Side-chain replacements in an antibody against a bacterial cold shock domain

The surface covered by this antibody Fv belongs to a bacterial cold shock domain-containing protein. Its strands display phenylalanines, a histidine and arginines. Neighboring loops add lysines and other polar residues, and a short helix lies at the edge of the site.

Target sequence: MASTNGTVKRLVSDKGFGFVAAADGNEYFFHQSSCAVPFDQLREGDSVTFETGQGPKGPRAENVRKSGS

Starting antibody: VH: QVQLQESGPGLVKPSETLSLTCTVSGGSSNVLVIIYGWIRQPPGKGLEWIGSIFNEGITLYNPSLKSRVTISVDTSKNQFSLKMNSMTAADTAVYYCARDDYTENKSSPKGDLDYDNYWGQGTLVTVSS VL: QSALTQPPSVSGAPGQRVAISCTGSSADVRPGAYFHWYQQLPRTAPKLLIYGNTKRPSGVPDRFSGSQSGTSASLVITGLQPEDEADYFCQSYLSGSQSFVFGTGTKVTVL

This is the structural model for those sequences.
């Protein structure tokens, strides 16, 4: 399984979505439904791993989980 | 300036399907996330969220309504729609469409998003034989 | 029942302070949840008043303020005006069910 490392850049907890930034310079949209970790435990600045996917508006992150725990 | 307008029948017979459309006019470029929503309000009562769809494709429904609700978006027509099956008298309400826009704030060093929220004026749907 | 409970009504004289509670069910609402507030004037659509617990959209007077503690939120109106007579709804995202929910609503009456 190919994983990508990134950081939670923006989190809109009141609507259940956010963006992760990866070293490739891209930002990836994610919704809570794509989190493998409880969404309520995520904070901006957290290190995460995820798989890249494609959504209607561009790149999205799937299977978002905290790094190195 | 985003404007929303609901359209559809004001009267629906019991057991029939409600079909409403929300037409979006205006708007700006560079909206990163759009959340399209439907909310209803029975006369004299509170607001009930029916469901929402993100421009990214994620669809969320009120669990108590999920079995009979479908929300869809047609971006080529600047429209989104509500379909609700098996209508009963308890479904008589004013139906609102709403839209949340999240836009990148270029002036924010943290990369914060600007938030705008828009509502249609509402359309009364009466379920009566 | 609704996961967000508000008092059915509150009242105050012009110039006074009123507070509207939005009490989250501990079964449904996570600590630190974010709340929105909507104002609904008679026979009109709801209008966003407060978002993200404390933020005011452009055009909302600073006499409206929001706060959050635990699983609950509060809307405070200082300097109550006659035009503030309306229904007020809190709203939150319930991460457990991935759903949005409105509070039960509060009618503010200006005496």
């Amino acid at each position: 399984m190919a994983s990508t490392n990134g950081t939670v850049k923006r989190l809109v907890s009141d609507k259940g979505f956010g963006f992760v930034a990866a070293a490739d310079g891209n930002e990836y949209f994610f919704h809570q439904s794509s989190c493998a970790v409880p969404f309520d435990q995520l904070r901006e600045g957290d290190s995460v791993t995820f798989e890249t996917g494609q959504g209607p508006k561009g790149p999205r992150a799937e299977n978002v989980r905290k790094s190195g725990s | 300036q985003v404007q929303l307008q609901e359209s559809g029948p004001g009267l629906v017979k019991p057991s029939e399907t409600l079909s409403l459309t929300c037409t979006v006019s205006g708007g700006s470029s560079n909206v990163l996330v759009i959340i399209y929503g439907w909310i209803r309000q029975p006369p004299g009562k509170g607001l009930e969220w029916i469901g929402s769809i993100f421009n990214e494709g994620i669809t969320l429904y009120n669990p108590s309504l999920k079995s009979r609700v479908t929300i869809s978006v047609d971006t080529s027509k600047n429209q989104f729609s509500l379909k609700m099956n098996s209508m009963t008298a308890a479904d008589t309400a004013v139906y609102y469409c709403a839209r949340d826009d999240y836009t990148e704030n270029k002036s924010s060093p943290k990369g914060d998003l600007d938030y705008d929220n828009y509502w249609g004026q509402g359309t009364l749907v009466t379920v009566s034989s | 029942q609704s996961a967000l409970t508000q008092p059915p009504s509150v009242s105050g004289a012009p110039g006074q302070r009123v507070a509207i509670s939005c009490t989250g069910s501990s079964a449904d609402v996570r600590p630190g949840a974010y709340f929105h507030w909507y104002q609904q004037l008679p026979r009109t659509a709801p209008k966003l008043l407060i978002y993200g617990n404390t933020k005011r959209p452009s055009g909302v007077p600073d006499r409206f303020s929001g706060s959050q503690s635990g699983t609950s939120a509060s809307l405070v109106i200082t300097g109550l005006q006659p035009e503030d007579e309306a229904d007020y709804f809190c709203q939150s995202y319930l991460s457990g069910s991935q759903s949005f929910v409105f509070g039960t609503g509060t009618k503010v009456t200006v005496l």

All structures and binding effects described here are predicted by computation, and none has been measured. Antibody residues are marked VH or VL for the heavy or light variable domain and are numbered sequentially along each chain. Each design makes one replacement in the parent sequence, meaning the best sequence so far, and is compared with it. A replacement is carried forward only if the design scores above its parent.

What happens with VL Y34→F, which removes a hydroxyl group from CDR-L1?

Prediction: The design scores about the same as the parent sequence. Tyrosine rests against target loop residues S13 and D14, and phenylalanine does likewise. The ring appears to supply this contact without help from the hydroxyl, and VL Y34 stays.

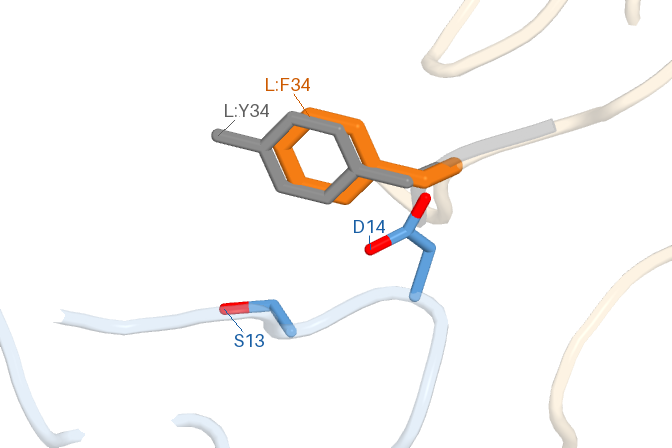
VL Y34→F is shown beside target S13 and D14, with the old side chain in gray, the new one in orange and target residues in blue. Only one of the repeated predictions is pictured each time, with dashes for its possible hydrogen bonds; the text goes by what most predictions agree on, which may be fewer bonds.

How does the antibody fare with VH V33→W, a much larger side chain in CDR-H1?

Prediction: It is a poorer predicted binder. Valine sits against target F17, F19 and F29, the aromatic cluster on the strands. Tryptophan keeps target F19 and F29 and reaches K57, but loses F17. A compact branched group probably fits this cluster better than a broad indole ring, so extra hydrophobic area need not mean better packing. The valine is retained.

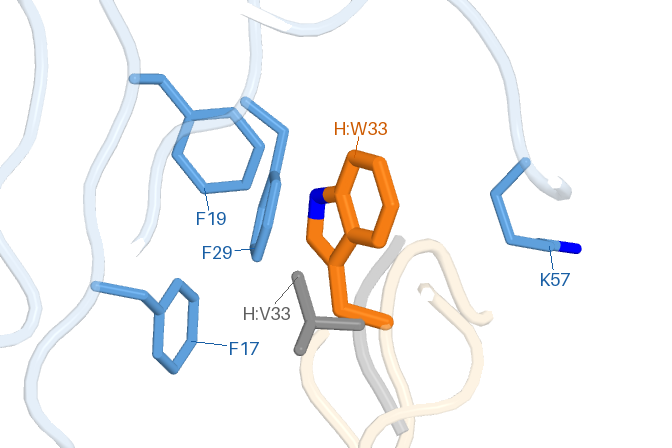
VH V33→W is shown with target F17, F19, F29 and K57.

In CDR-H2, what follows when VH F54→M exchanges a ring for a flexible chain?

Prediction: The calculation has no real preference. Phenylalanine lies against target F17 and H31, and methionine touches these as well as F29. Nearby, VH E56 trades its contact with target F29 for P56, VH I34 meets target K57, and VH I58 meets target R60. Either nonpolar side chain seems able to cover this patch, and the rearrangement brings no net gain.

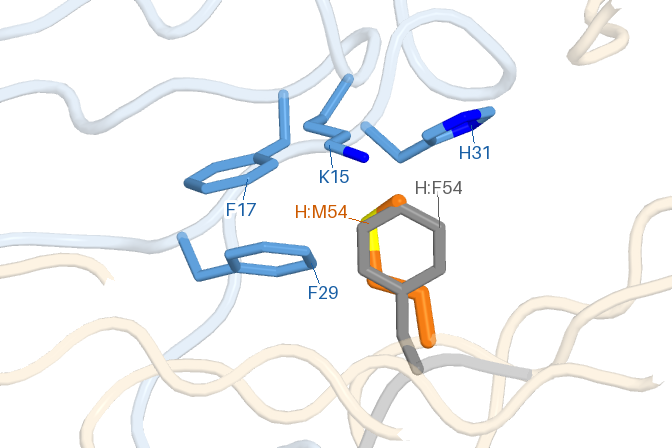
VH F54→M is shown with target K15, F17, F29 and H31.

What is the effect of VL F100→S, which puts a small polar residue in CDR-L3?

Prediction: The design is roughly level with the parent sequence. The phenylalanine ring leans on target K15, whereas serine makes no lasting contact. Elsewhere, VL Y34 and H36 lose their packing against target D14, as does VH L60 against target H31. In exchange, VH I35, F54 and E56 gain contacts with target F17, F29 and P56, respectively. These shifts may offset one another, or the ring may contribute little in the first place.

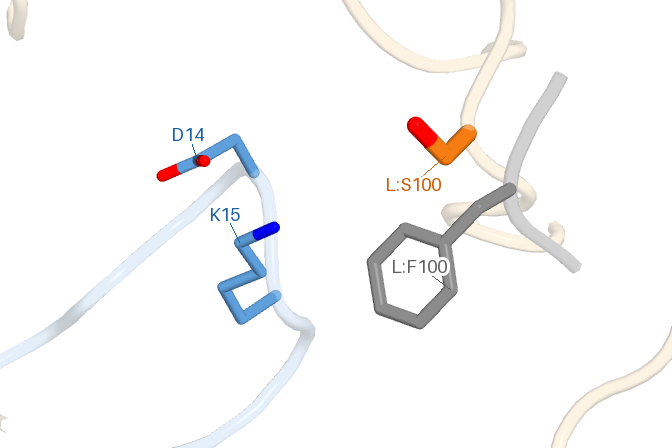
VL F100→S is shown near target D14 and K15.

How does the calculation treat VH V31→E, which adds a negative charge to CDR-H1?

Prediction: It is neither favored nor disfavored. With valine, this position makes a backbone hydrogen bond to target K57. Glutamate only grazes that lysine and forms no salt bridge with it. Meanwhile VH E56 gains a salt bridge to target R60 and stops packing against K57, so gains and losses plausibly cancel. Placing an acid near a lysine does not ensure that they pair.

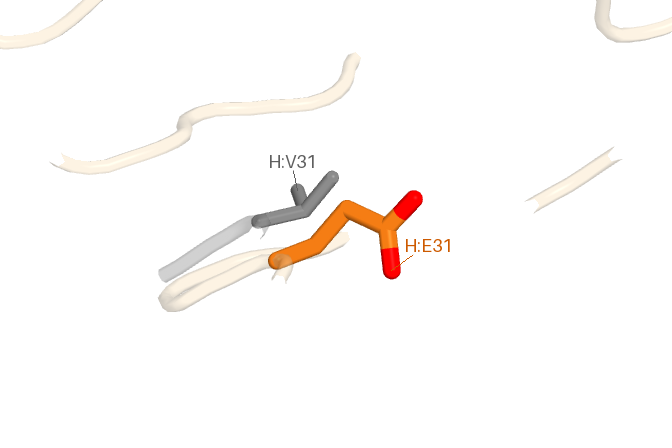
VH V31→E is shown with no target residue close enough to be drawn.

Does moving a side-chain branch in CDR-H2, through VH L60→I, make a difference?

Prediction: The design scores much like its parent. Leucine is in contact with target H31, while isoleucine, which branches closer to the backbone, hardly reaches it. This contact is probably a minor one, perhaps because VH F54 and I58 also cover the histidine.

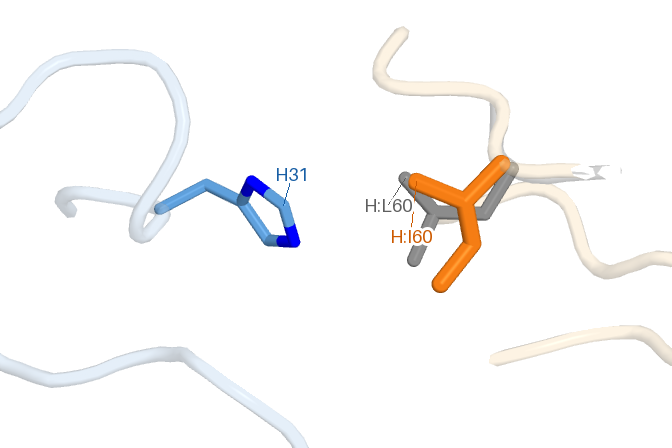
VH L60→I is shown beside target H31.

What comes of VH Y115→R, an aromatic-to-basic replacement in CDR-H3?

Prediction: The calculation disfavors it. Tyrosine only brushes target K15, and arginine brings a positive charge close to that positive lysine. Repulsion is the likely cost, especially as target K15 already has a negative partner in VH D100. A new contact between VH I35 and target F17 does not make up the difference, and the parent sequence is still the starting antibody.

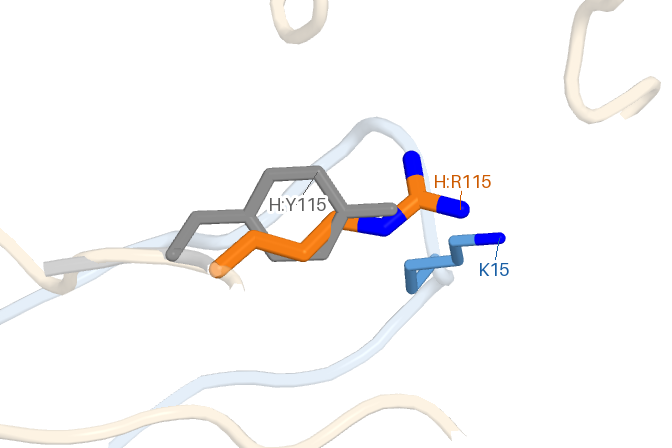
VH Y115→R is shown beside target K15.

Back in CDR-L1, how does VL Y34→S compare with the parent sequence?

Prediction: The two score about equally. Tyrosine covers target S13 and D14. Serine gives up S13 but stays against D14 and forms a hydrogen bond to it. Since tyrosine, phenylalanine and serine all fare alike, this position seems able to meet the loop with either a ring or a small polar group.

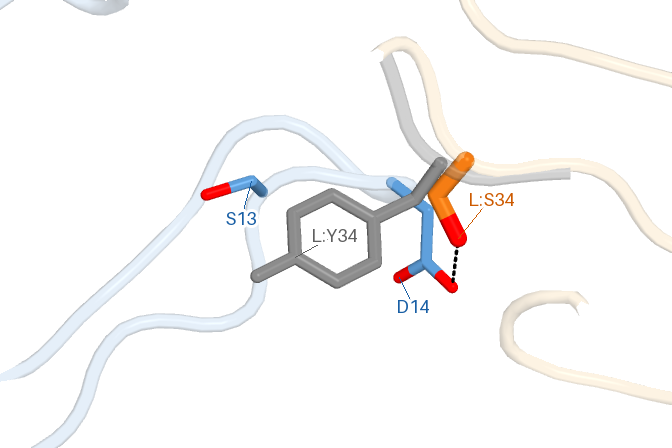
VL Y34→S is shown with target S13 and D14.

What happens when VL Q98→M swaps an amide for a thioether in CDR-L3?

Prediction: The design is a better predicted binder. Both side chains lie against target loop residues Q32 and S33, so the contact partners alone do not explain the gain. One possibility is that methionine offers similar reach without the cost of partly burying an amide that has no hydrogen bond to the target. VL M98 joins the parent sequence.

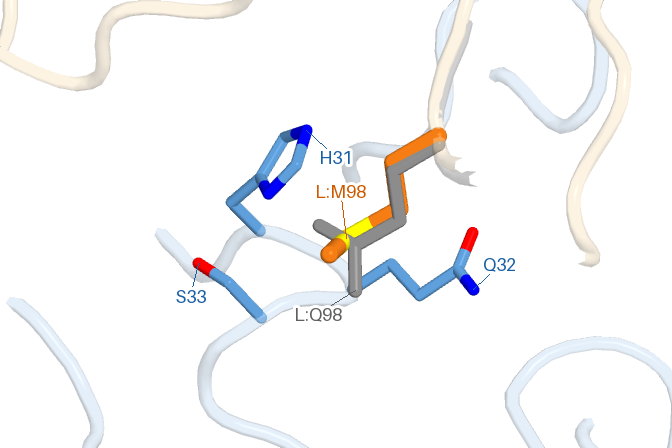
VL Q98→M is shown with target H31, Q32 and S33.

How does VH T59→I fare, replacing one beta-branched residue with another in CDR-H2?

Prediction: It scores above the parent sequence. Neither threonine nor isoleucine keeps a contact with the target, so no direct interaction accounts for this. The flanking VH I58 and L60 both touch target H31, and isoleucine might help hold that stretch in place, but this is conjecture. VH I59 is carried forward along with VL M98.

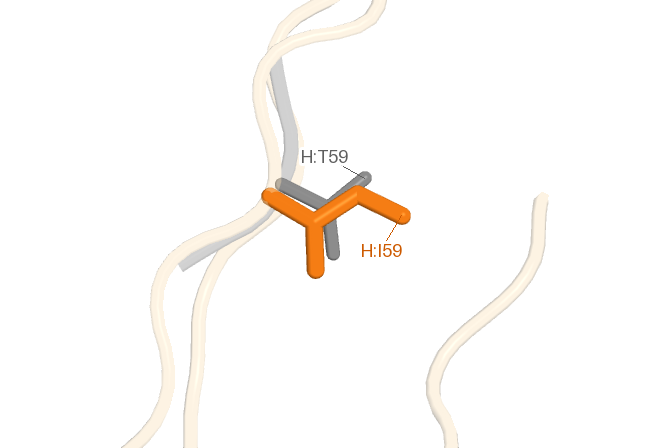
VH T59→I is shown without target residues, none being near enough to draw.

What is the result of VL S95→Y, which introduces a phenol ring into CDR-L3?

Prediction: The replacement is favored by the calculation. Serine makes a hydrogen bond to target D40 and a backbone hydrogen bond to Q32. Tyrosine loses the bond to D40, keeps the one to Q32 and adds one to the backbone of target S13. It also settles against target Q32 and the helix residues F39 and D40. The ring probably fills space that serine leaves open while still offering a hydroxyl for bonding. VL Y95 enters the parent sequence.

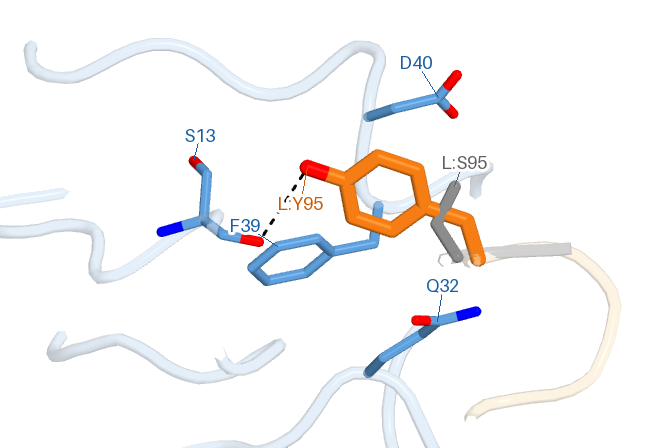
VL S95→Y is shown with target S13, Q32, F39 and D40.

In the same loop, what does VL M98→S do?

Prediction: This design scores below its parent. Methionine lies along target Q32 and S33, but serine makes only glancing contact with Q32. Elsewhere, VH E104 comes close to the like-charged target E27, which may add to the cost. Taken with the glutamine result, this suggests that the position benefits from both length and nonpolar character. Methionine is kept.

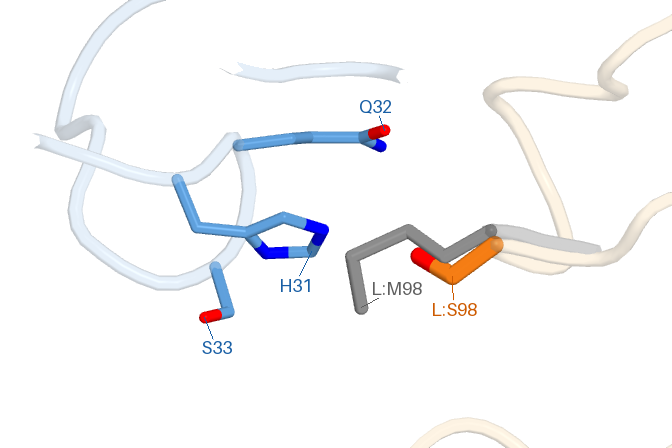
VL M98→S is shown with target H31, Q32 and S33.

What follows from giving a CDR-H3 glycine a side chain, as in VH G111→S?

Prediction: Computed binding is essentially unchanged. Glycine makes a backbone hydrogen bond to target R10, whereas serine only skims target K9 and R10. That bond appears dispensable, possibly because VH E104 and L113 also engage the arginine. The parent sequence keeps its glycine.

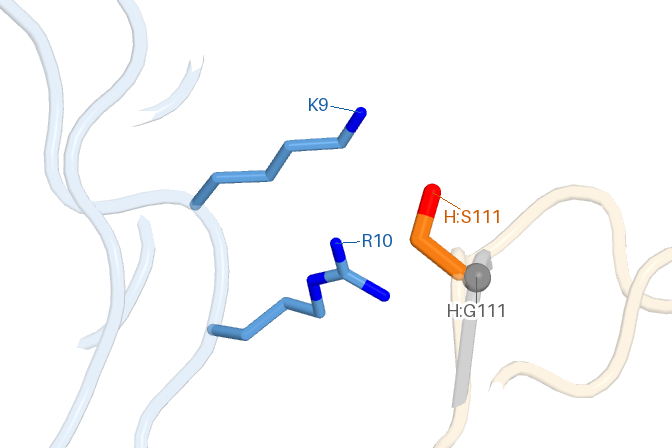
VH G111→S is shown near target K9 and R10.

How does the antibody respond to VL Y93→T, a smaller hydroxyl-bearing residue in CDR-L3?

Prediction: It becomes a poorer predicted binder. Tyrosine spreads across target D14, K15, G16 and Q32 and forms a hydrogen bond to Q32. Threonine offers only a hydrogen bond to the backbone of target D14. Other residues suffer too: VL Y95 loses its bond to the target S13 backbone and its contact with F39, and VL R30 no longer packs against target D40. The ring therefore seems both to bridge target loops and to support nearby antibody residues, and VL Y93 stays.

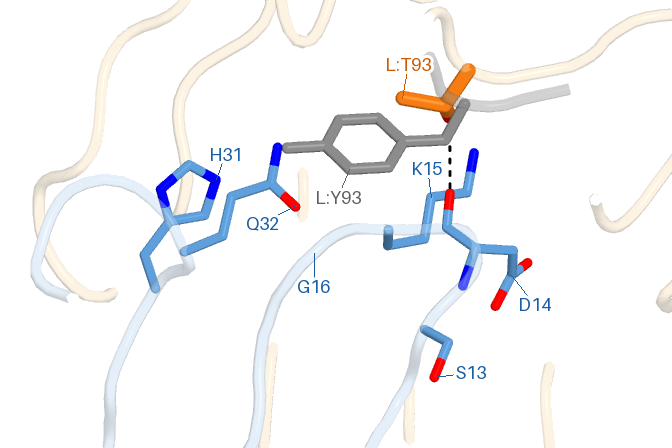
VL Y93→T is shown with target S13, D14, K15, G16, H31 and Q32.

What is the effect of VH L32→N, a polar replacement of similar size in CDR-H1?

Prediction: The design scores on a par with the parent sequence and is not carried forward. Although this leucine rests on target F19 in the starting antibody, in the current parent it only grazes target R10 and K57. Asparagine keeps a faint contact with K57, so there is probably little packing to lose. The salt bridge between VH E104 and target R10 also disappears, with no evident net penalty.

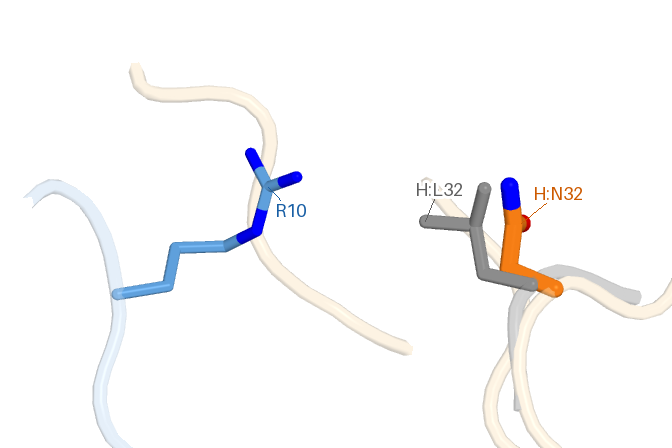
VH L32→N is shown near target R10.

The best design overall combines VH T59→I, VL S95→Y and VL Q98→M. It is a far better predicted binder than the starting antibody, and its interface is modelled with confidence.

Final antibody: VH: QVQLQESGPGLVKPSETLSLTCTVSGGSSNVLVIIYGWIRQPPGKGLEWIGSIFNEGIILYNPSLKSRVTISVDTSKNQFSLKMNSMTAADTAVYYCARDDYTENKSSPKGDLDYDNYWGQGTLVTVSS VL: QSALTQPPSVSGAPGQRVAISCTGSSADVRPGAYFHWYQQLPRTAPKLLIYGNTKRPSGVPDRFSGSQSGTSASLVITGLQPEDEADYFCQSYLYGSMSFVFGTGTKVTVL

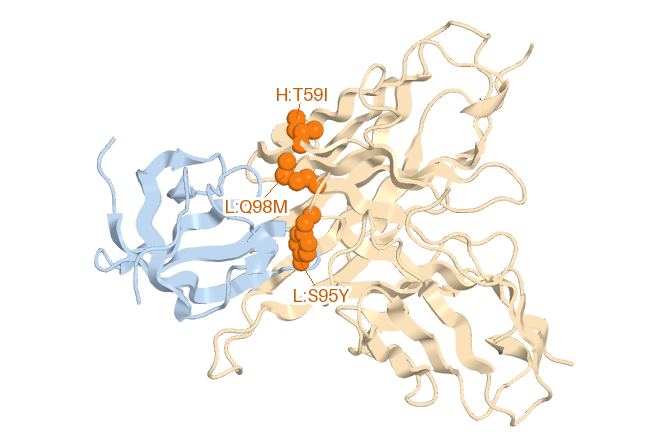
The whole final complex is shown with the target in pale blue, the antibody in pale orange and the side chains that differ from the start as orange spheres.

Against this target, the predictions favor a CDR-L3 with substantial side chains around target Q32. Tyrosine at VL 93 spans from there to the target loop around D14 and K15, tyrosine at VL 95 reaches the helix at target F39 and D40, and a long nonpolar methionine at VL 98 covers target Q32 and S33. In the heavy chain they favor compact valine at VH 33 against target F17, F19 and F29, and isoleucine at VH 59 for reasons the contacts do not reveal. The modelled interface also pairs VH D100 with target K15 and VL R30 with target D40, and lays VH Y102 over target V12, K15 and F17, although no replacement tests those positions.

The calculation tolerates the replacements tried at VH 31, 32, 54, 60 and 111 and at VL 34 and 100. It disfavors bulky tryptophan at VH 33, a positive charge at VH 115 beside target K15, and short polar side chains at VL 93 or VL 98 that give up packing against the target's loops.